# Side-chain swaps in a minibinder against a YcfA family protein

The target is a YcfA family protein from the Patescibacteria group.

Target sequence: MPSREIKPRTLLKALLKAGFEIKRQRGSSHVFLERIRNSETRRTSISLHTRPLPFGTLRAILKQTGISEDELEDLL

Starting minibinder: SLREDVEALADESLSNPEVKAAMTEVYREVVALVEEYKRAGNPLAGELEEARQEFYVLYQTVQAMPDDGPKEYRAEYVEAAVEVLLEALDQ

All structures and outcomes here are computed rather than measured, with each effect judged by comparing predicted interfaces.

## 1. Y73D, V84I and E87A

Together, Y73D, V84I and E87A sharply decrease predicted affinity relative to the starting design. All lie in binder helix 4, where Tyr73 rests against target Arg51 and Pro54, Val84 meets target Arg26 and Phe32, and Glu87 forms a salt bridge with that same Arg26. The variant cannot be placed reliably, so the loss cannot be traced to one contact. The start remains the working design.

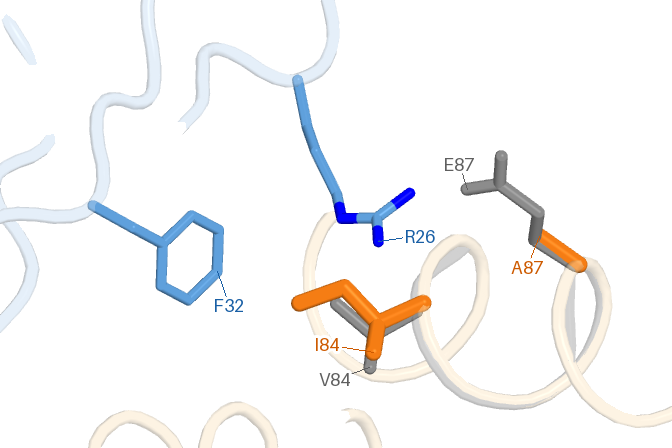
V84I and E87A laid onto the earlier pose, with old side chains gray, new ones orange, and target Arg26 and Phe32 blue. Each close-up shows one of several predicted models, with close polar atoms joined by dashes; the discussion ignores those that don't recur across predictions.

## 2. E50Q, V57S and E76Q

The modelled interaction gets much weaker with E50Q, V57S and E76Q. Binder Glu50 only grazes target Lys23, but Val57, in helix 3, nestles against target Phe32, Arg43 and Thr44, and binder Glu76 pairs with target Arg51. No dependable pose emerges. Losing nonpolar surface and a charge pair could both contribute.

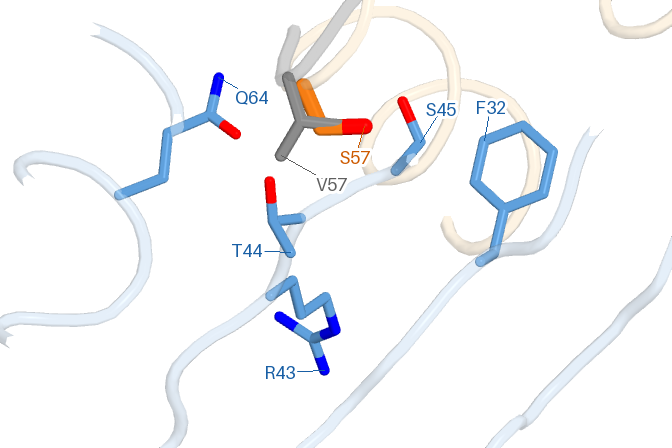
V57S beside target Phe32, Arg43 and Thr44.

## 3. V57I and Q60T

Predicted affinity increases with V57I and Q60T, both in helix 3. The larger Ile57 keeps target Arg43 and Thr44 as neighbors while trading Phe32 for Ser45. Thr60 preserves the glutamine's hydrogen bond to target Gln64. These modest changes do not clearly explain the gain, but both swaps enter the working design.

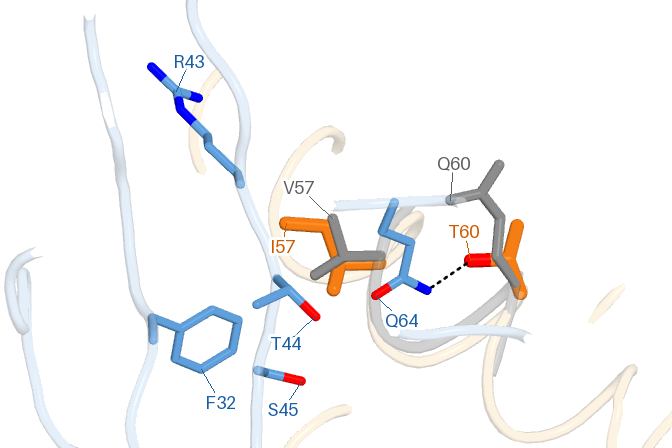
V57I and Q60T with target Phe32, Arg43, Thr44, Ser45 and Gln64.

## 4. I57V, L58A and E76D

The combination of I57V, L58A and E76D is computed to be favorable. The restored valine regains target Phe32. Next to it, Ala58 gives up leucine's contacts with target His30 and Phe32, while the shorter Asp76 retains a hydrogen bond to target Ser47.

Binder Tyr77 now reaches target Ile46, and binder Ala80 reaches target Phe32. Smaller side chains may let the helices settle closer, although no single swap can be credited. This variant becomes the working design.

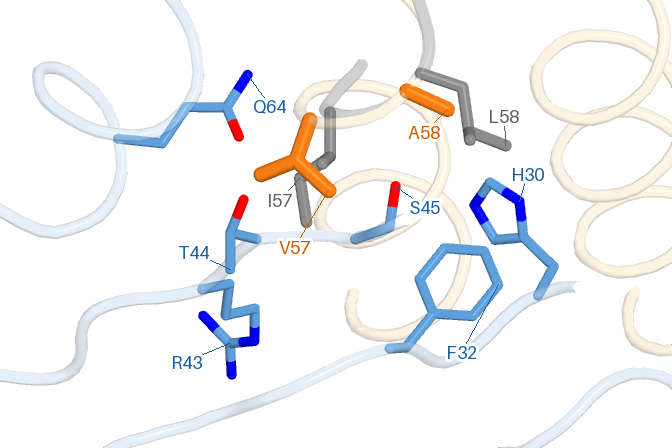
I57V and L58A near target His30, Phe32 and Ser45.

## 5. Y77F

Y77F, in helix 4, is predicted to diminish binding. Phenylalanine keeps the ring's contacts with target His30, Ile46 and Ser47 but cannot hydrogen-bond to the Ser47 backbone. Because only a hydroxyl is removed, that bond probably accounts for tyrosine's advantage.

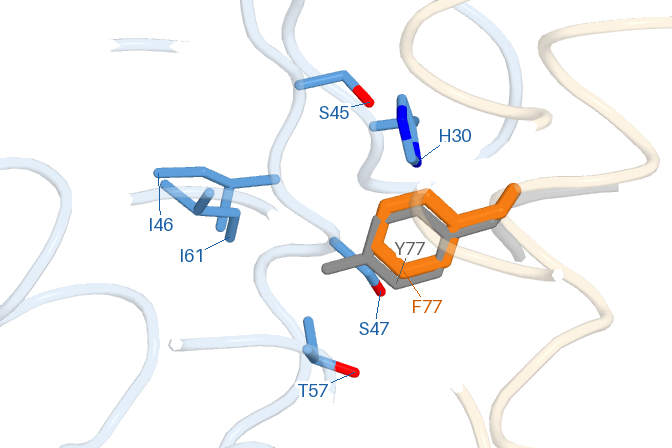
Y77F beside target His30, Ile46 and Ser47.

## 6. V57Q and D76Q

With V57Q and D76Q, predicted affinity decreases steeply. A flexible amide replaces the compact valine against target Phe32, and another replaces the aspartate bonded to target Ser47. Both substitutes are longer and may fit poorly, but the complex is too uncertain to show their contacts.

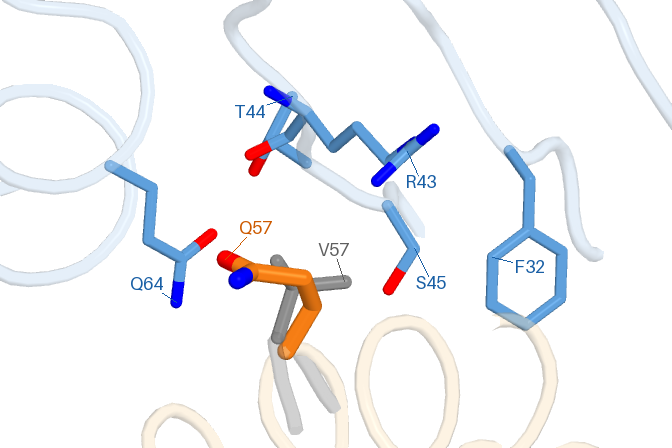
V57Q with target Phe32, Arg43, Thr44 and Gln64.

## 7. A64Q and Y77T

Pairing A64Q with Y77T is computed to be strongly unfavorable. Binder position 64, in helix 3, skims target Gly56 and Ala60 with either side chain. Thr77, however, merely brushes target His30, forfeiting tyrosine's packing and hydrogen bond. The missing ring seems the likelier cause, though it is not isolated here.

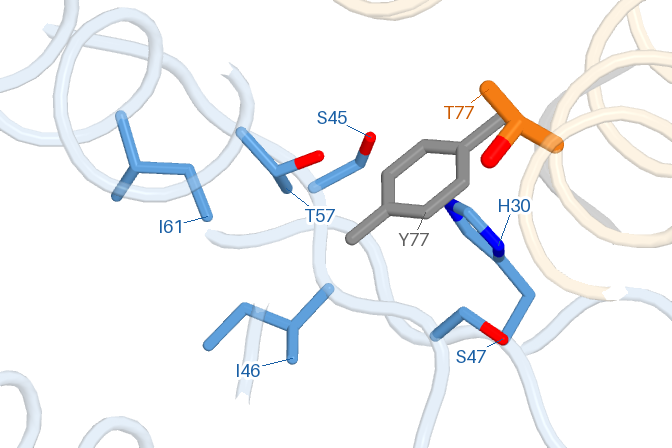
Y77T near target His30, Ile46 and Ser47.

## 8. A75R and Y77L

A75R and Y77L make the modelled interaction far weaker. Binder position 75, in helix 4, has no lasting target contact before or after. Leu77 only grazes target His30, Ser45 and Ser47, suggesting that hydrophobicity cannot replace tyrosine's shape and hydroxyl. Binder Tyr73 picks up a bond to the target's Ser47 backbone, evidently without making up the loss.

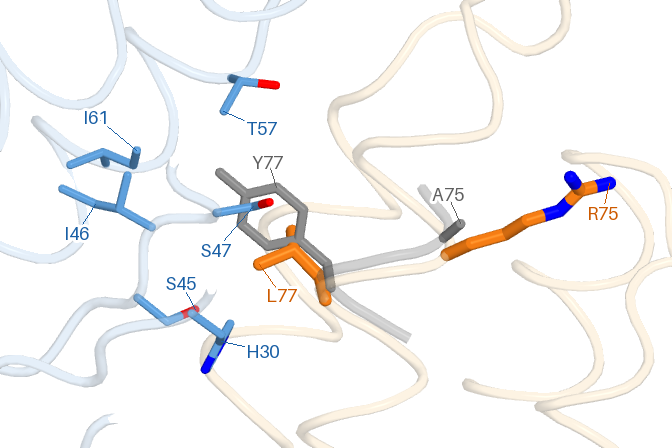
Y77L and A75R with target His30, Ser45, Ile46 and Ser47.

## 9. P66I, A80W and E87A

Predicted affinity decreases with P66I, A80W and E87A. In helix 4, Trp80 adds target Arg26 and Ser45 to alanine's neighbors, His30 and Phe32. Meanwhile, Ala87 loses salt bridges to target Arg24 and Arg26, and Ile66, in a binder loop, loses proline's light touch on target Phe55. The lost charge pairs may outweigh the added packing, or tryptophan itself may fit badly.

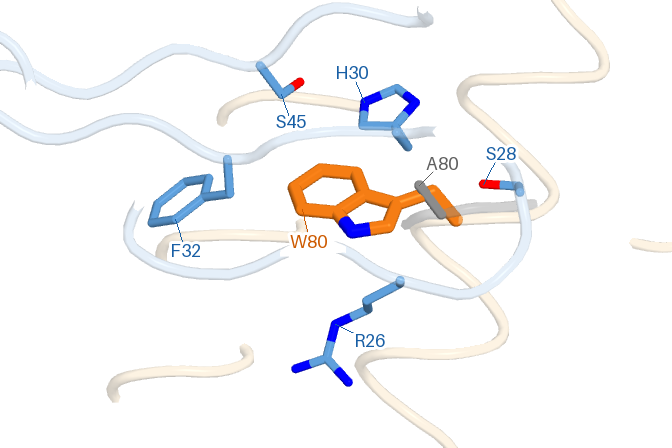
A80W among target Arg26, His30, Phe32 and Ser45.

## 10. Y77R

On its own, Y77R is predicted to diminish binding greatly. No trustworthy pose remains. A flexible, positively charged chain is presumably a poor substitute for a flat ring lying against target His30 and Ile46, even though it can donate hydrogen bonds.

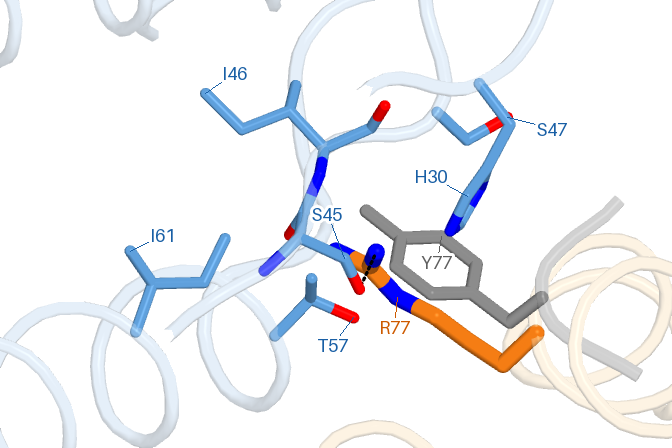
Y77R beside target His30, Ile46 and Ser47.

## 11. E54P and A80L

The modelled interaction gets much weaker with E54P and A80L, and the binder shifts position. Pro54 still meets target Phe32 but lacks glutamate's salt bridge to Arg24. Leu80 keeps target His30 and loses Phe32, and hydrogen bonds from binder Val57 and Thr61 to target Gln64 disappear. Proline may distort helix 3, leucine may push helix 4 outward, or both.

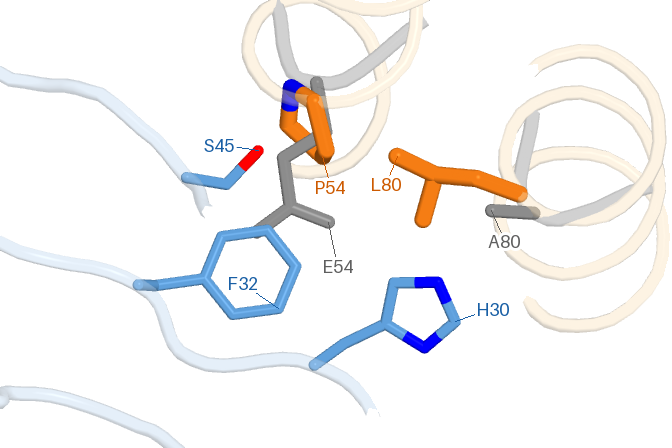
A80L and E54P near target His30, Phe32 and Ser45, with the old binder laid onto the new pose.

## 12. A58E

A58E is predicted to boost binding. Where alanine scarcely reaches target Ser45, glutamate extends from helix 3 to hydrogen-bond with both Ser45 and His30, also lying against the histidine. A carboxylate seems well matched to these two polar side chains, each a potential hydrogen-bond donor. Glu58 joins the working design.

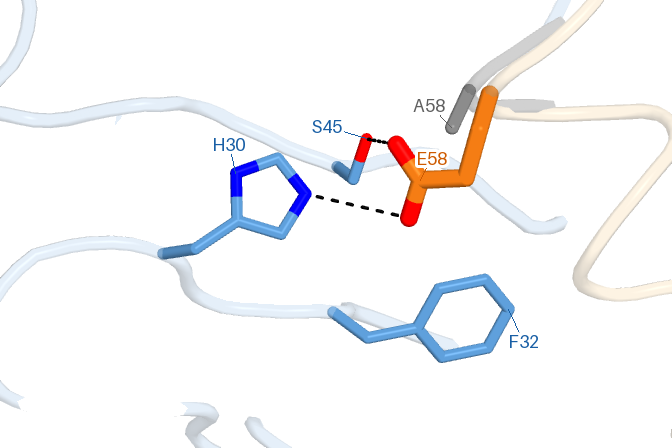
A58E with target His30, Phe32 and Ser45.

## 13. A64Y

A64Y leaves predicted affinity essentially unchanged. Alanine touches target Gly56, and tyrosine extends that contact to Arg59 and Ala60, while binder Tyr77 loses touch with target Ile46. Covering more of this target helix brings no evident net benefit, so Ala64 stays.

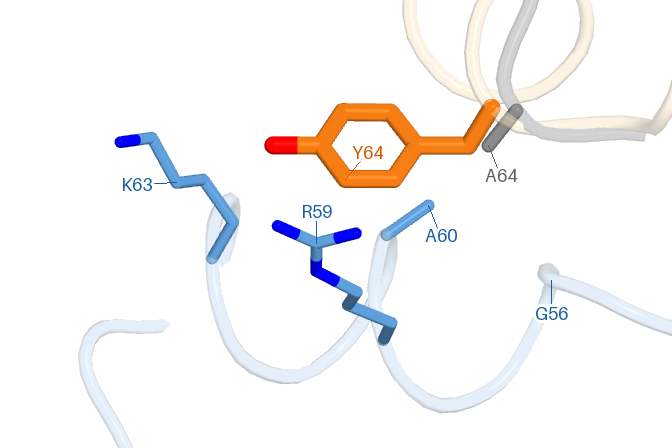
A64Y alongside target Gly56, Arg59, Ala60 and Lys63.

## 14. V57E, P66I and D76R

Combining V57E, P66I and D76R is computed to be highly unfavorable. The swaps put a charge where valine meets target Phe32, remove the proline resting on target Phe55, and reverse the charge of a residue bonded to target Ser29, Ser47 and His49. Any could contribute, and the new contacts cannot be resolved.

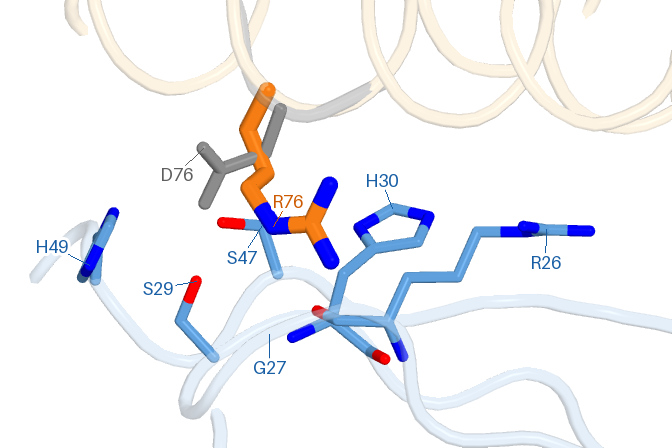
D76R laid onto the earlier pose, near target Ser29, His30, Ser47 and His49.

## 15. V57A and Y77V

A large decrease in predicted affinity follows V57A and Y77V. Both swaps shrink side chains, one facing target Phe32 and Arg43, the other target His30 and Ile46. The binder finds no convincing placement, plausibly because both helices lose packing at once.

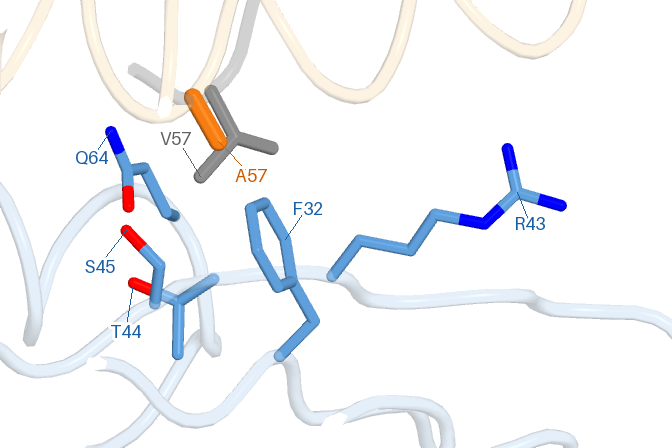
V57A near target Phe32, Arg43 and Thr44.

## 16. D76Q

D76Q alone weakens the modelled interaction. Glutamine still hydrogen-bonds to target Ser47 and His49 but loses aspartate's bond to Ser29 and its contact with His30. Binder Tyr77 also parts from target Ile46. This polar cluster appears to suit a short carboxylate better than a longer, neutral amide.

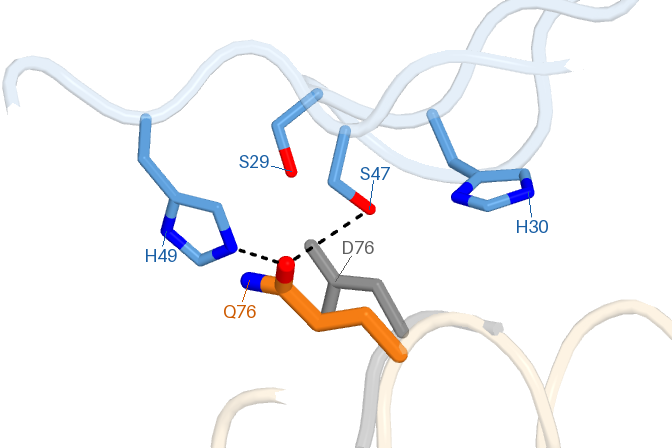
D76Q among target Ser29, His30, Ser47 and His49.

## 17. E58W

E58W is predicted to diminish binding severely. Tryptophan removes the carboxylate bonded to target His30 and Ser45, and no reliable arrangement results. Since leucine and alanine both permit a defined pose without those bonds, excess bulk is probably part of the problem.

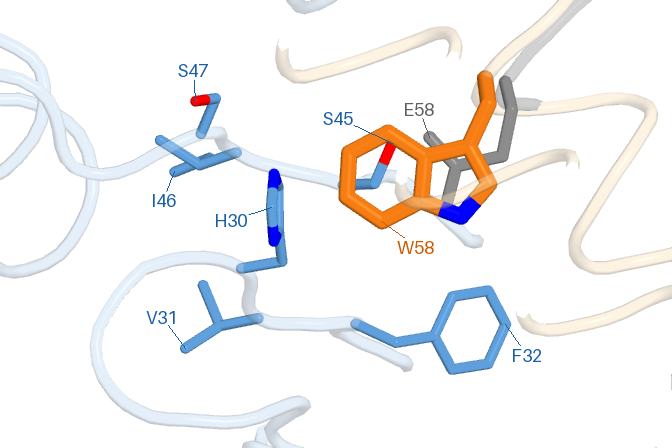
E58W beside target His30, Phe32 and Ser45.

## 18. V57I

Made alone, V57I is computed to be roughly neutral. Isoleucine preserves contacts with target Phe32, Arg43 and Thr44 and the backbone hydrogen bond with Gln64, adding some packing there. Binder Asp76 loses its bond to target Ser29. Either branched hydrophobic residue seems to fit, and valine is kept.

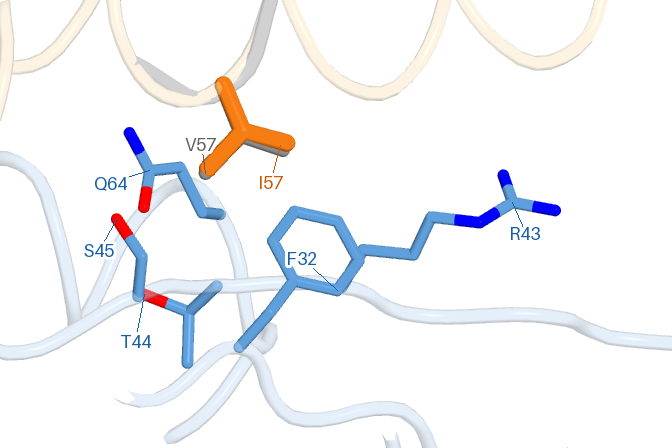
V57I with target Phe32, Arg43, Thr44 and Gln64.

## 19. A64S

The modelled interaction holds about steady with A64S. Serine keeps alanine's contact with target Gly56 and adds a hydrogen bond to its backbone. That bond may simply replace one to water, yielding little overall. The swap is not carried forward.

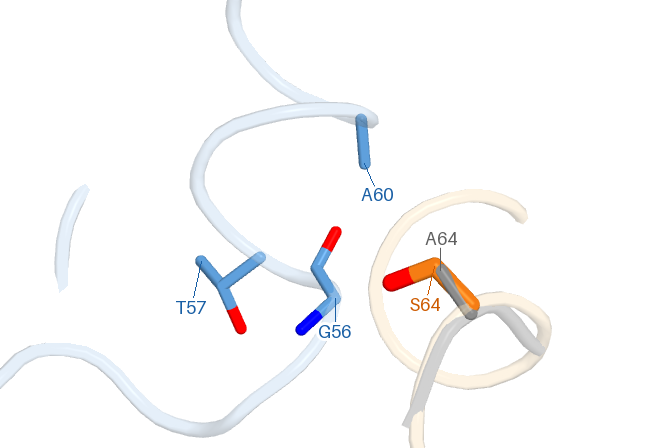
A64S near target Gly56, Thr57 and Ala60.

## The resulting design and what the target favors

The best design is variant 12, which differs from the start by L58E, Q60T and E76D. Its predicted affinity is much higher, and its interface is modelled with confidence.

Final sequence: SLREDVEALADESLSNPEVKAAMTEVYREVVALVEEYKRAGNPLAGELEEARQEFYVEYTTVQAMPDDGPKEYRADYVEAAVEVLLEALDQ

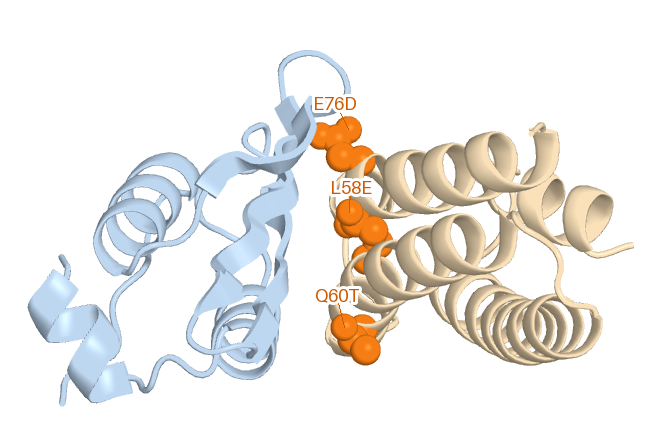
The final complex, with the target pale blue, the binder pale orange, and side chains that differ from the start as orange spheres.

The predictions favor a binder whose helices 3 and 4 converge around target His30, Phe32, Ser45 and Ser47. Binder position 77 calls for tyrosine, apparently for both ring and hydroxyl, and position 57 suits valine or isoleucine. Two carboxylates complete the center: Glu58 for target His30 and Ser45, and Asp76 for target Ser29, Ser47 and His49.

Around them, binder Thr60 and Thr61 bond to target Gln64, while binder Glu54, Glu83 and Glu87 pair with target Arg24 or Arg26, though none is tested alone. Binder position 64 accepts alanine, serine or tyrosine about equally.

The predictions argue against replacing binder Tyr77, or placing tryptophan at 58 or glutamine at 76. On the less direct evidence of combined swaps, they also disfavor small or polar residues at 57, arginine at 76, bulk at 80, proline at 54 and removal of the charge at 87.